# A helical minibinder for a Staphylococcus TetR-like domain

The starting design is a 94-residue, three-helix minibinder set against a TetR-like C-terminal domain-containing protein from Staphylococcus.

Target: MAKSEDNEKALREILYVIDDQYTILKTLFKRSYLNIVKQTLSKKMRDNMNQENNEITIQFLSSAVVGIIVWWIEASKPCDIDTLTTELSVLLEPHSKHL

Starting design: SETIAEIFEEKKEEFESLIEEALEANEEGDEDEVEELVRLIITSAKPFFSELRDYLLFDDDDDDDEEREEIIRIAGQMLADMLYFMIMLFLPNN

Predicted complex (target, then binder):
């Protein structure tokens, strides 16, 4: 079975957890706590990625993912989990494979 | 004698350890181990957020605003861990 299909399944399961905890997540989206989420995510990515000039990529990915999740929750889930899973999988697929 | 925040911190640390194991298995291409660890991560995350919600909504011991803020911070860090896992599953390892 293709690795990307297993990763999409995992993404879907993570989104189900996020969806199930809607009320708590809205509490976290107050601006000061949202900054904690983004800063923690950026730090983990920085600590674990090979780092010659990856800072723009880290800021792009961390900001985009947090922004998408915040938008999805605050707009009262304007698309279903299946659609969000598919679209995020496409956006997250590594570009290095084109070479 | 552990505080509620210390209990949540321990659960977060266990969750972080599972994520690191899953990412290592993913780098090695061990698809069966990734599937197992994802299952454990999901089963760990669900009760954590349920306990957090119960604490924030129904805990009558509201006199310690500093501990409530710390618990919300821990929840934000755990959300960041979930988003980190999402991103890293799709990035190339090398």
């Amino acid at each position: 079975m293709a690795k990307s299909e297993d990763n999409e399944k995992a993404l879907r399961e993570i989104l189900y957890v996020i969806d199930d905890q809607y009320t708590i997540l809205k509490t976290l989206f107050k601006r000061s706590y949202l900054n904690i989420v983004k800063q923690t995510l950026s730090k983990k990515m920085r600590d674990n990625m090979n780092q010659e000039n990856n800072e723009i990529t880290i800021q792009f990915l961390s900001s985009a993912v947090v922004g998408i999740i915040v938008w999805w929750i605050e707009a009262s889930k304007p698309c279903d989990i299946d659609t969000l899973t598919t679209e995020l999988s496409v956006l997250l697929e590594p570009h290095s494979k084109h070479l | 004698s552990e505080t509620i925040a210390e209990i949540f911190e321990e659960k977060k640390e266990e969750f972080e350890s599972l994520i690191e194991e899953a990412l290592e298995a993913n780098e090695e291409g061990d698809e069966d181990e990734v599937e197992e660890l994802v299952r454990l991560i999901i089963t760990s995350a669900k009760p954590f957020f349920s306990e957090l919600r119960d604490y924030l909504l129904f805990d009558d011991d509201d006199d310690d605003d500093e501990e409530r803020e710390e618990i919300i911070r821990i929840a934000g860090q755990m959300l960041a861990d979930m988003l980190y896992f999402m991103i890293m599953l799709f990035l190339p390892n090398n």

The binder's helix 3 lies across a largely hydrophobic surface that includes target I14, V37, L41, M45 and V65. Helix 2 runs alongside target A10 to I24, and binder E16 and D81 form salt bridges with target K44. All structures and outcomes here are unverified predictions from a structural model.

Every mutation is in the binder. Each mutant is built on, and compared with, the current lead, initially the starting design.

## Helix 2 and the end of helix 3

Do K46L and F85L increase binding, decrease it or leave it unchanged?

Prediction: Decreased. L46 keeps lysine's contact with target V17 and adds target D20, while L85 still meets target I14. The contacts offer no clear cause, though leucine cannot complement an aspartate's charge.

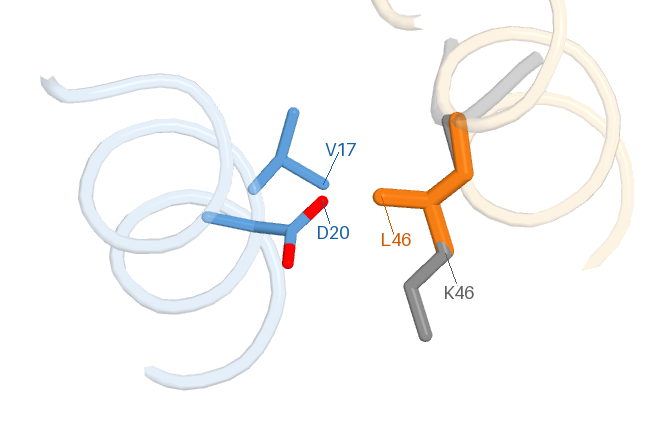
K46L by target V17 and D20, with the old side chain gray, the new one orange and target residues blue. Only one of the repeated predictions is pictured each time, with dashes for its possible hydrogen bonds; the discussion ignores those that don't recur across predictions.

Is the S50D, Y84G mutant likely to gain or lose affinity?

Prediction: Likely to lose it. Y84 lies against target L41, K44 and M45 and hydrogen-bonds to N48; glycine gives up nearly all of this. D50 hydrogen-bonds to target Q21 but approaches the like-charged D20. Either mutation could contribute.

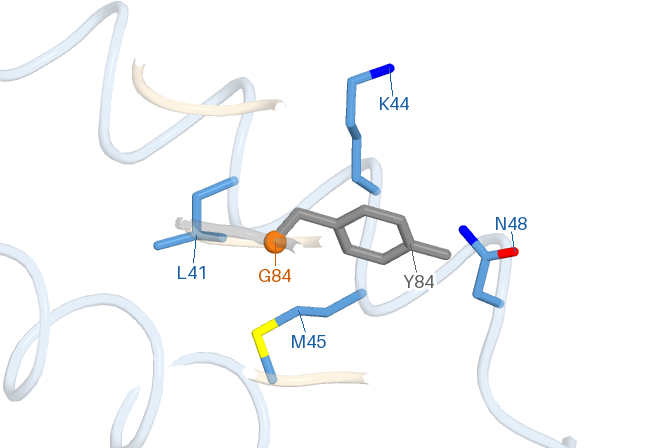
Y84G with target L41, K44, M45 and N48.

Do L89R and N93D make a stronger binder, a weaker one or neither?

Prediction: Weaker. R89 keeps the backbone hydrogen bond to target N7 and adds another, while D93 loses a faint touch on target K3. Elsewhere, the salt bridge from binder E16 to target K44 disappears, but the cause is unclear.

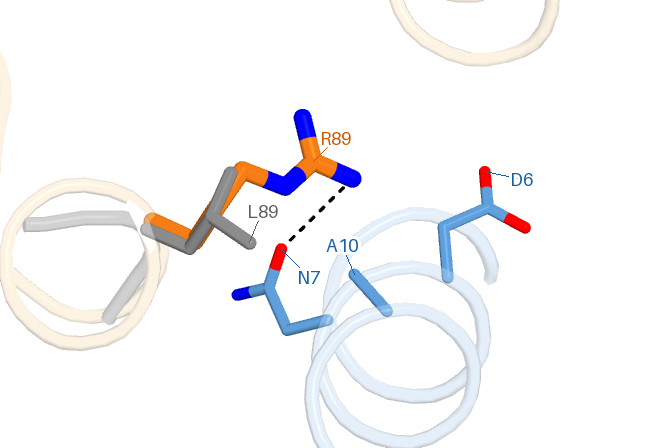
L89R near target D6, N7 and A10.

How do Q77G and Y84I affect binding?

Prediction: Greatly decreased. I84 still meets target L41, K44 and M45 but loses N48 and its hydrogen bond. G77 all but lets go of target T40, and glycine may also loosen the helix.

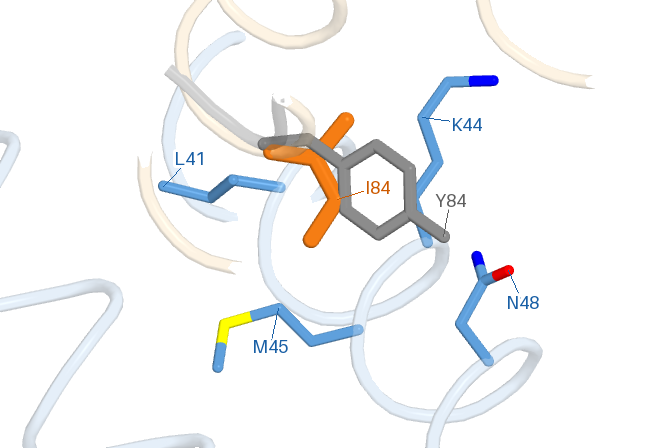
Y84I against target L41, K44, M45 and N48.

Does affinity rise or fall with M82L and F90M?

Prediction: Probably neither. L82 holds target I14 but releases V17. M90 trades target N7 for T85 and L88 while keeping L11, S89 and L92, so a flexible chain seems an adequate substitute for the ring.

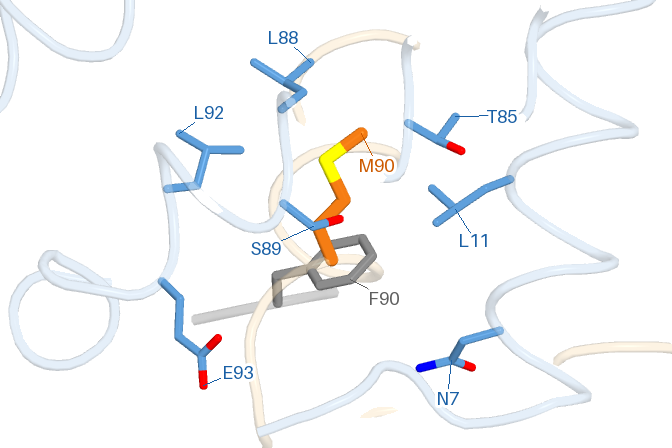
F90M among target L11, T85, L88, S89 and L92.

## The middle of helix 3

Where do G76L and Q77E fall: stronger, weaker or no change?

Prediction: Stronger. G76 only grazes target L28 and V37, whereas leucine nestles against target Y33, I36 and V37. E77 stays on target T40. Filling a hydrophobic gap is a plausible explanation, though neither mutation is tested alone. This mutant becomes the current lead.

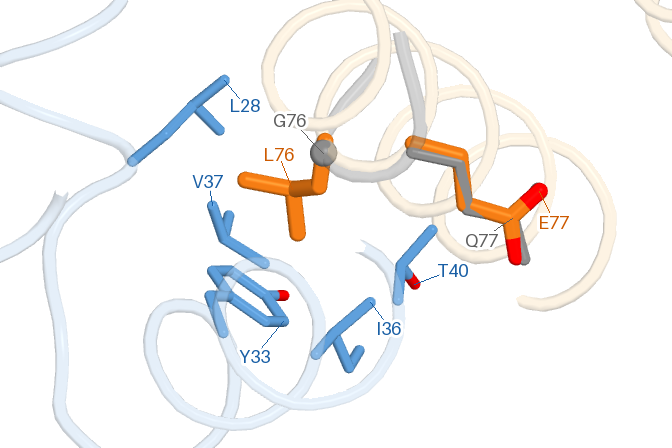
G76L and Q77E by target Y33, I36, V37 and T40.

What do A80S and Y84P do to binding?

Prediction: Greatly decreased, with no reliable bound arrangement. In the current lead, A80 tucks against target V37, T40 and L41, and Y84 reaches target N48. Serine adds polarity to a snug site, and proline probably disrupts the helix.

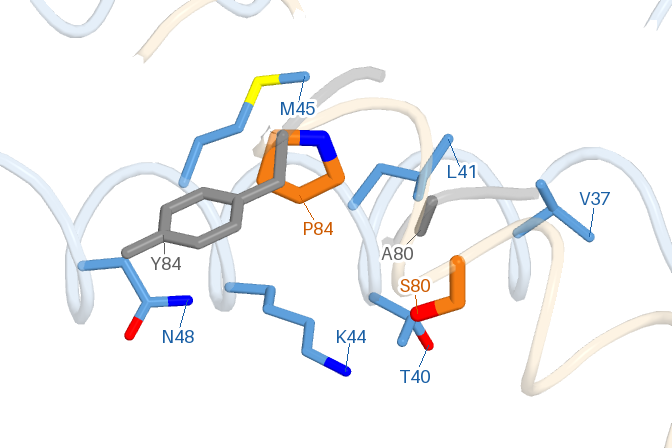
A80S and Y84P with target V37, T40, L41 and N48.

## The hydrophobic face and its edges

Are I42K and I87F likely to gain or lose affinity?

Prediction: Affinity probably holds. K42 gives up target I14 but forms a salt bridge with E13. F87 exchanges target L41 and V65 for M49, keeping M45 and L61. Gains and losses may balance.

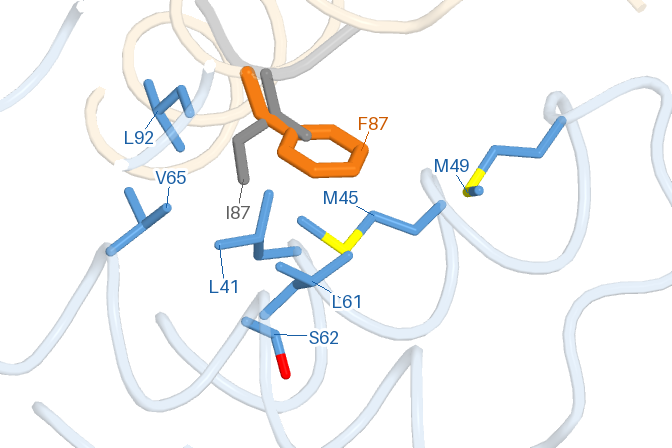
I87F near target L41, M45, M49, L61 and V65.

Is the N26Q, F90S mutant stronger, weaker or no different?

Prediction: No appreciable change. Q26 loses the hydrogen bond to target K3, and S90 retains only target L92 from the ring's broad footprint. Neither that bond nor the ring appears essential.

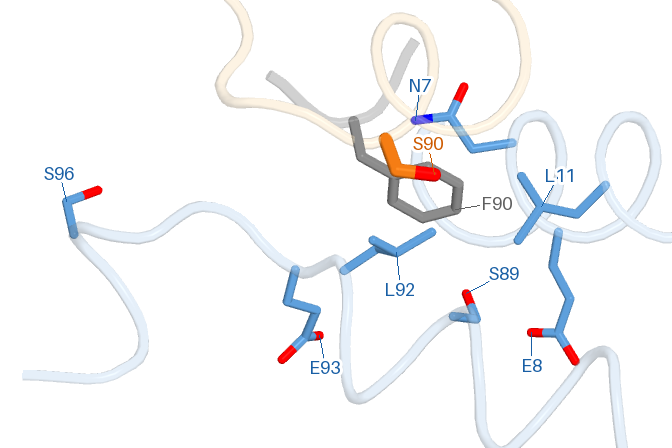
F90S near target N7, L11, S89 and L92.

Is binding increased, decreased or unchanged by R53L and I87V?

Prediction: Essentially unchanged. L53 keeps target I24 and lies against Q21. The shorter V87 loses target L41 and L61 but retains M45 and V65, which may be enough.

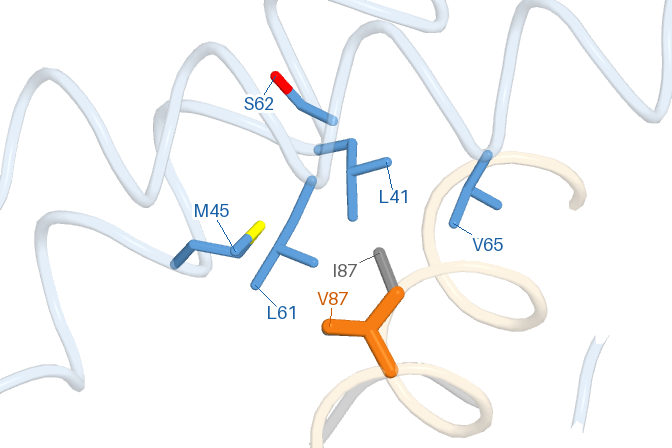
I87V with target L41, M45, L61 and V65.

Should L83I with I87F gain or lose affinity?

Prediction: Likely to lose a great deal. Yet both keep their partners, with I83 adding target I69 and F87 adding target S62 and L92. Since I87F is tolerated alongside I42K, suspicion falls on isoleucine's branching at 83, or on crowding between the two.

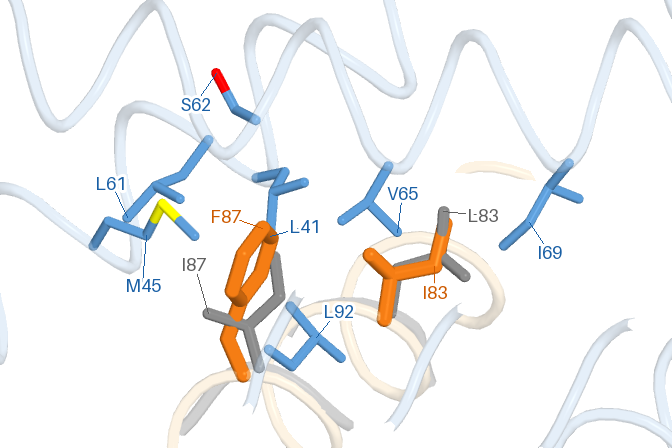
L83I and I87F among target L41, M45, V65, I69 and L92.

Do L79D and M88F strengthen or weaken the binder?

Prediction: Weaker. L79 sits among target I18, F29 and V37; aspartate abandons them for a hydrogen bond to Q21. F88 loses target M49 and only brushes N48. Both sacrifice hydrophobic contact, which probably outweighs the new bond.

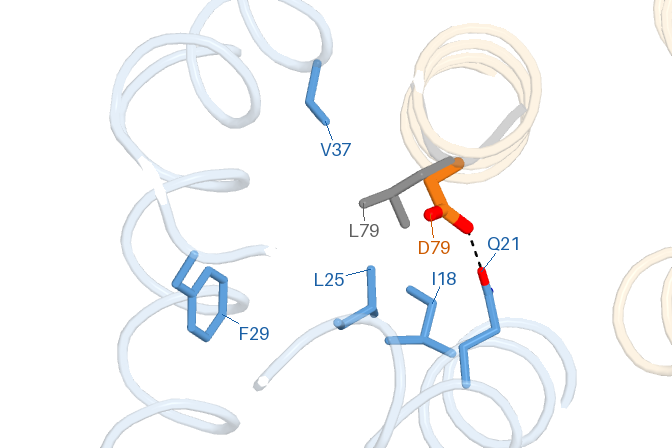
L79D near target I18, Q21, F29 and V37.

How does binding respond to M82L and F90L?

Prediction: Essentially unchanged. L82 again keeps target I14 without V17, and L90 touches only target L92. Both positions seem forgiving.

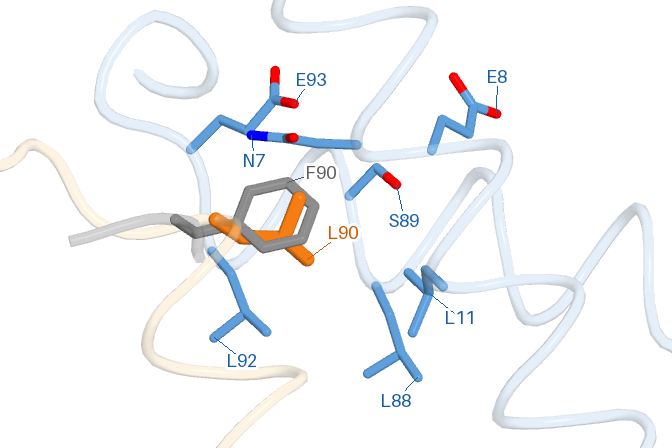
F90L near target N7, L11, S89 and L92.

## Contacts across the three helices

Is affinity gained or lost with N26F and F49I?

Prediction: Likely lost. F26 swaps the hydrogen bond to target K3 for contact with N7. I49 keeps target Q21 but loses V17, as does binder K46. Similar losses are tolerated in other mutants, so the contacts leave the cause open.

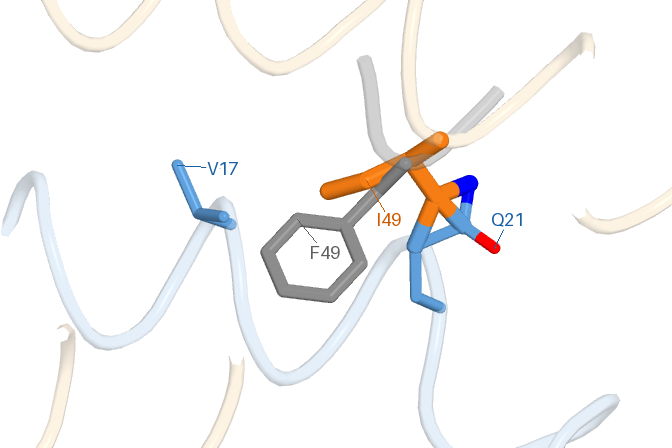
F49I beside target V17 and Q21.

Are Y84G and P92H strengthening, weakening or neutral?

Prediction: Weaker binder. Glycine again forfeits target K44, M45 and N48, and H92 loses proline's contact with target S96. Every mutant lacking Y84 fares worse, suggesting the tyrosine matters, although it is never changed alone.

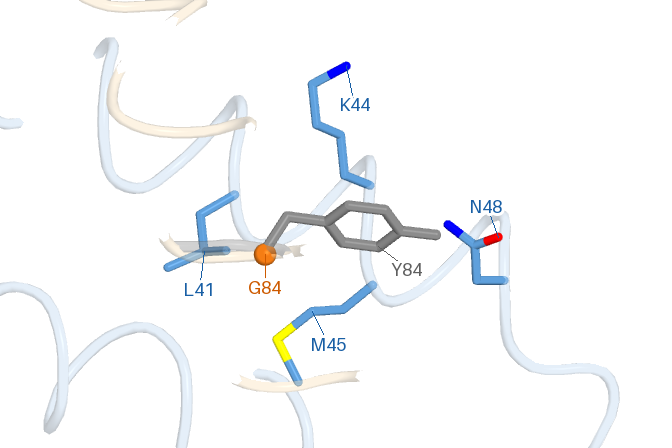
Y84G beside target L41, K44, M45 and N48.

Do A45G and F85Y raise binding, lower it or leave it alone?

Prediction: Decreased. Y85 still meets target I14, while G45 loses a light touch on target V17. Such small differences explain little; glycine may destabilize helix 2, or the added hydroxyl may suit its surroundings poorly.

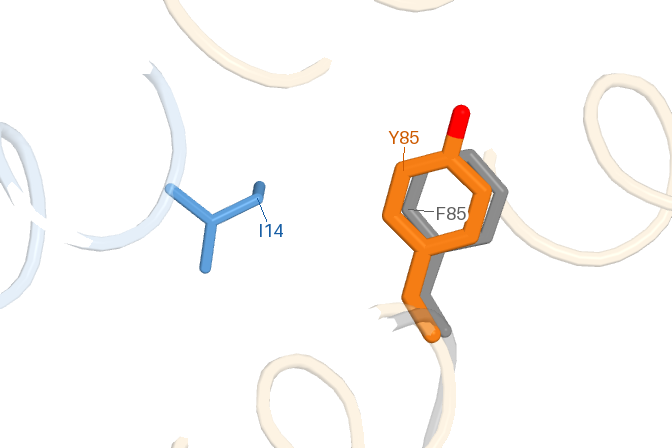
F85Y beside target I14.

Would V38A and L83P gain or lose affinity?

Prediction: A large loss is likely, and no dependable complex emerges. In the current lead, V38 meets target A10, and L83 rests on target L41 and V65. Proline probably distorts helix 3 at the heart of the interface.

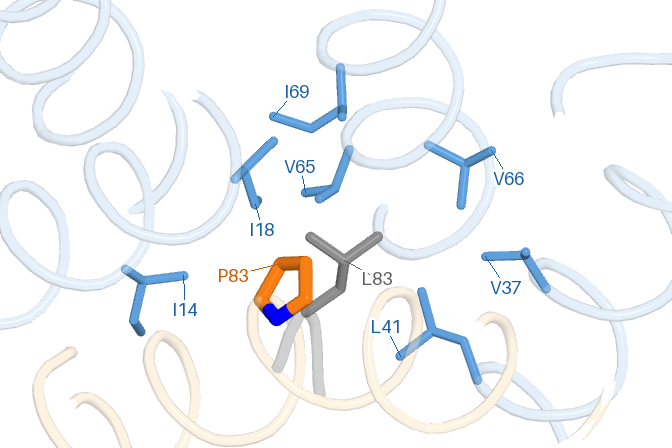
L83P, laid onto the earlier design's pose, near target L41, V65 and I69.

Is the binder stronger, weaker or the same with E20L and L79D?

Prediction: Much weaker. L20, like the glutamate, only skims target N48. D79 keeps target I18, meets Q21 and hydrogen-bonds to Y33, but loses F29 and V37. Both L79D mutants suffer, consistent with a penalty for placing charge among hydrophobic residues.

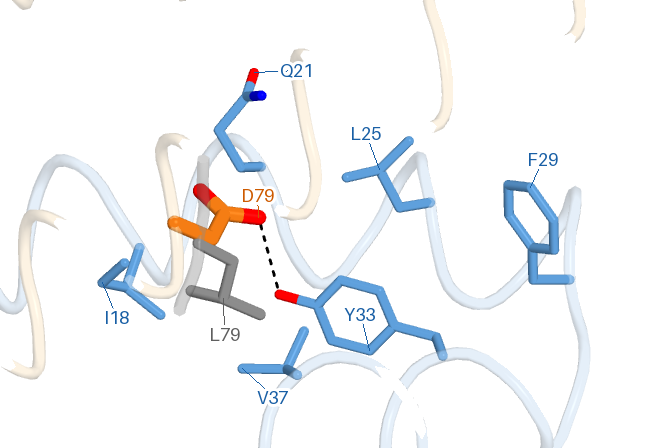
L79D among target I18, Q21, F29, Y33 and V37.

What effect do E27R and A75L have on binding?

Prediction: Increased. Position 27 has no lasting target contact before or after, while L75 newly brushes target I24, L25 and L28. Extra hydrophobic cover or a less negative binder might help, but contacts this light cannot settle it. Both mutations are kept.

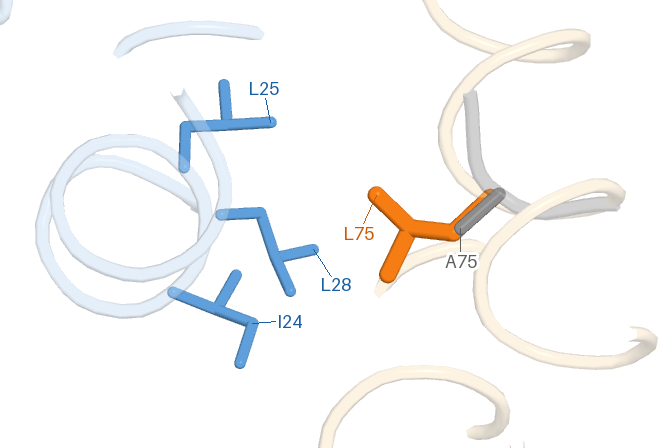
A75L near target I24, L25 and L28.

## What the target wants

The best design carries E27R, A75L, G76L and Q77E. It is predicted to bind far better than the starting design, with a confidently modelled interface.

Final design: SETIAEIFEEKKEEFESLIEEALEANREGDEDEVEELVRLIITSAKPFFSELRDYLLFDDDDDDDEEREEIIRILLEMLADMLYFMIMLFLPNN

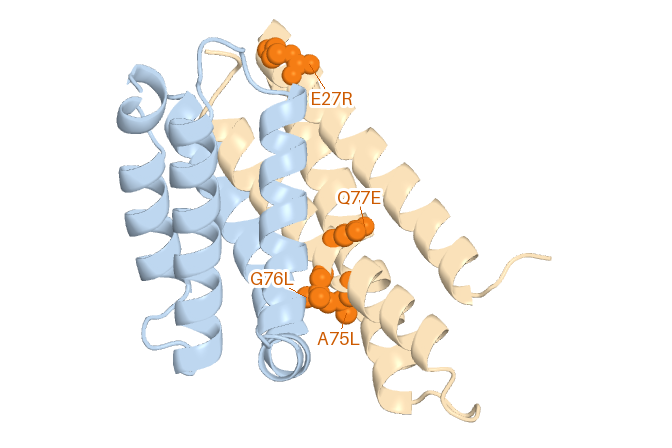
The final complex, with the target pale blue, the binder pale orange and side chains that differ from the start as orange spheres.

The predictions favor an intact helix 3 with a hydrophobic face: leucine at 76 against target Y33, I36 and V37, leucine at 79 by target I18 and F29, and leucine at 83 on target L41 and V65. They also favor keeping the small A80, and Y84, which combines broad packing with a hydrogen bond to target N48. Leucine at 75 may extend this face, and binder E16 and D81 pair with target K44 beside it.

Binder positions 82 and 90 appear more permissive, and 87 accepts other hydrophobic side chains depending on its neighbours. The predictions argue against proline within helix 3, new glycines in the interface helices, aspartate at 79, replacing Y84, and combining I83 with F87. Because the mutations come in pairs, each single-position preference remains an inference.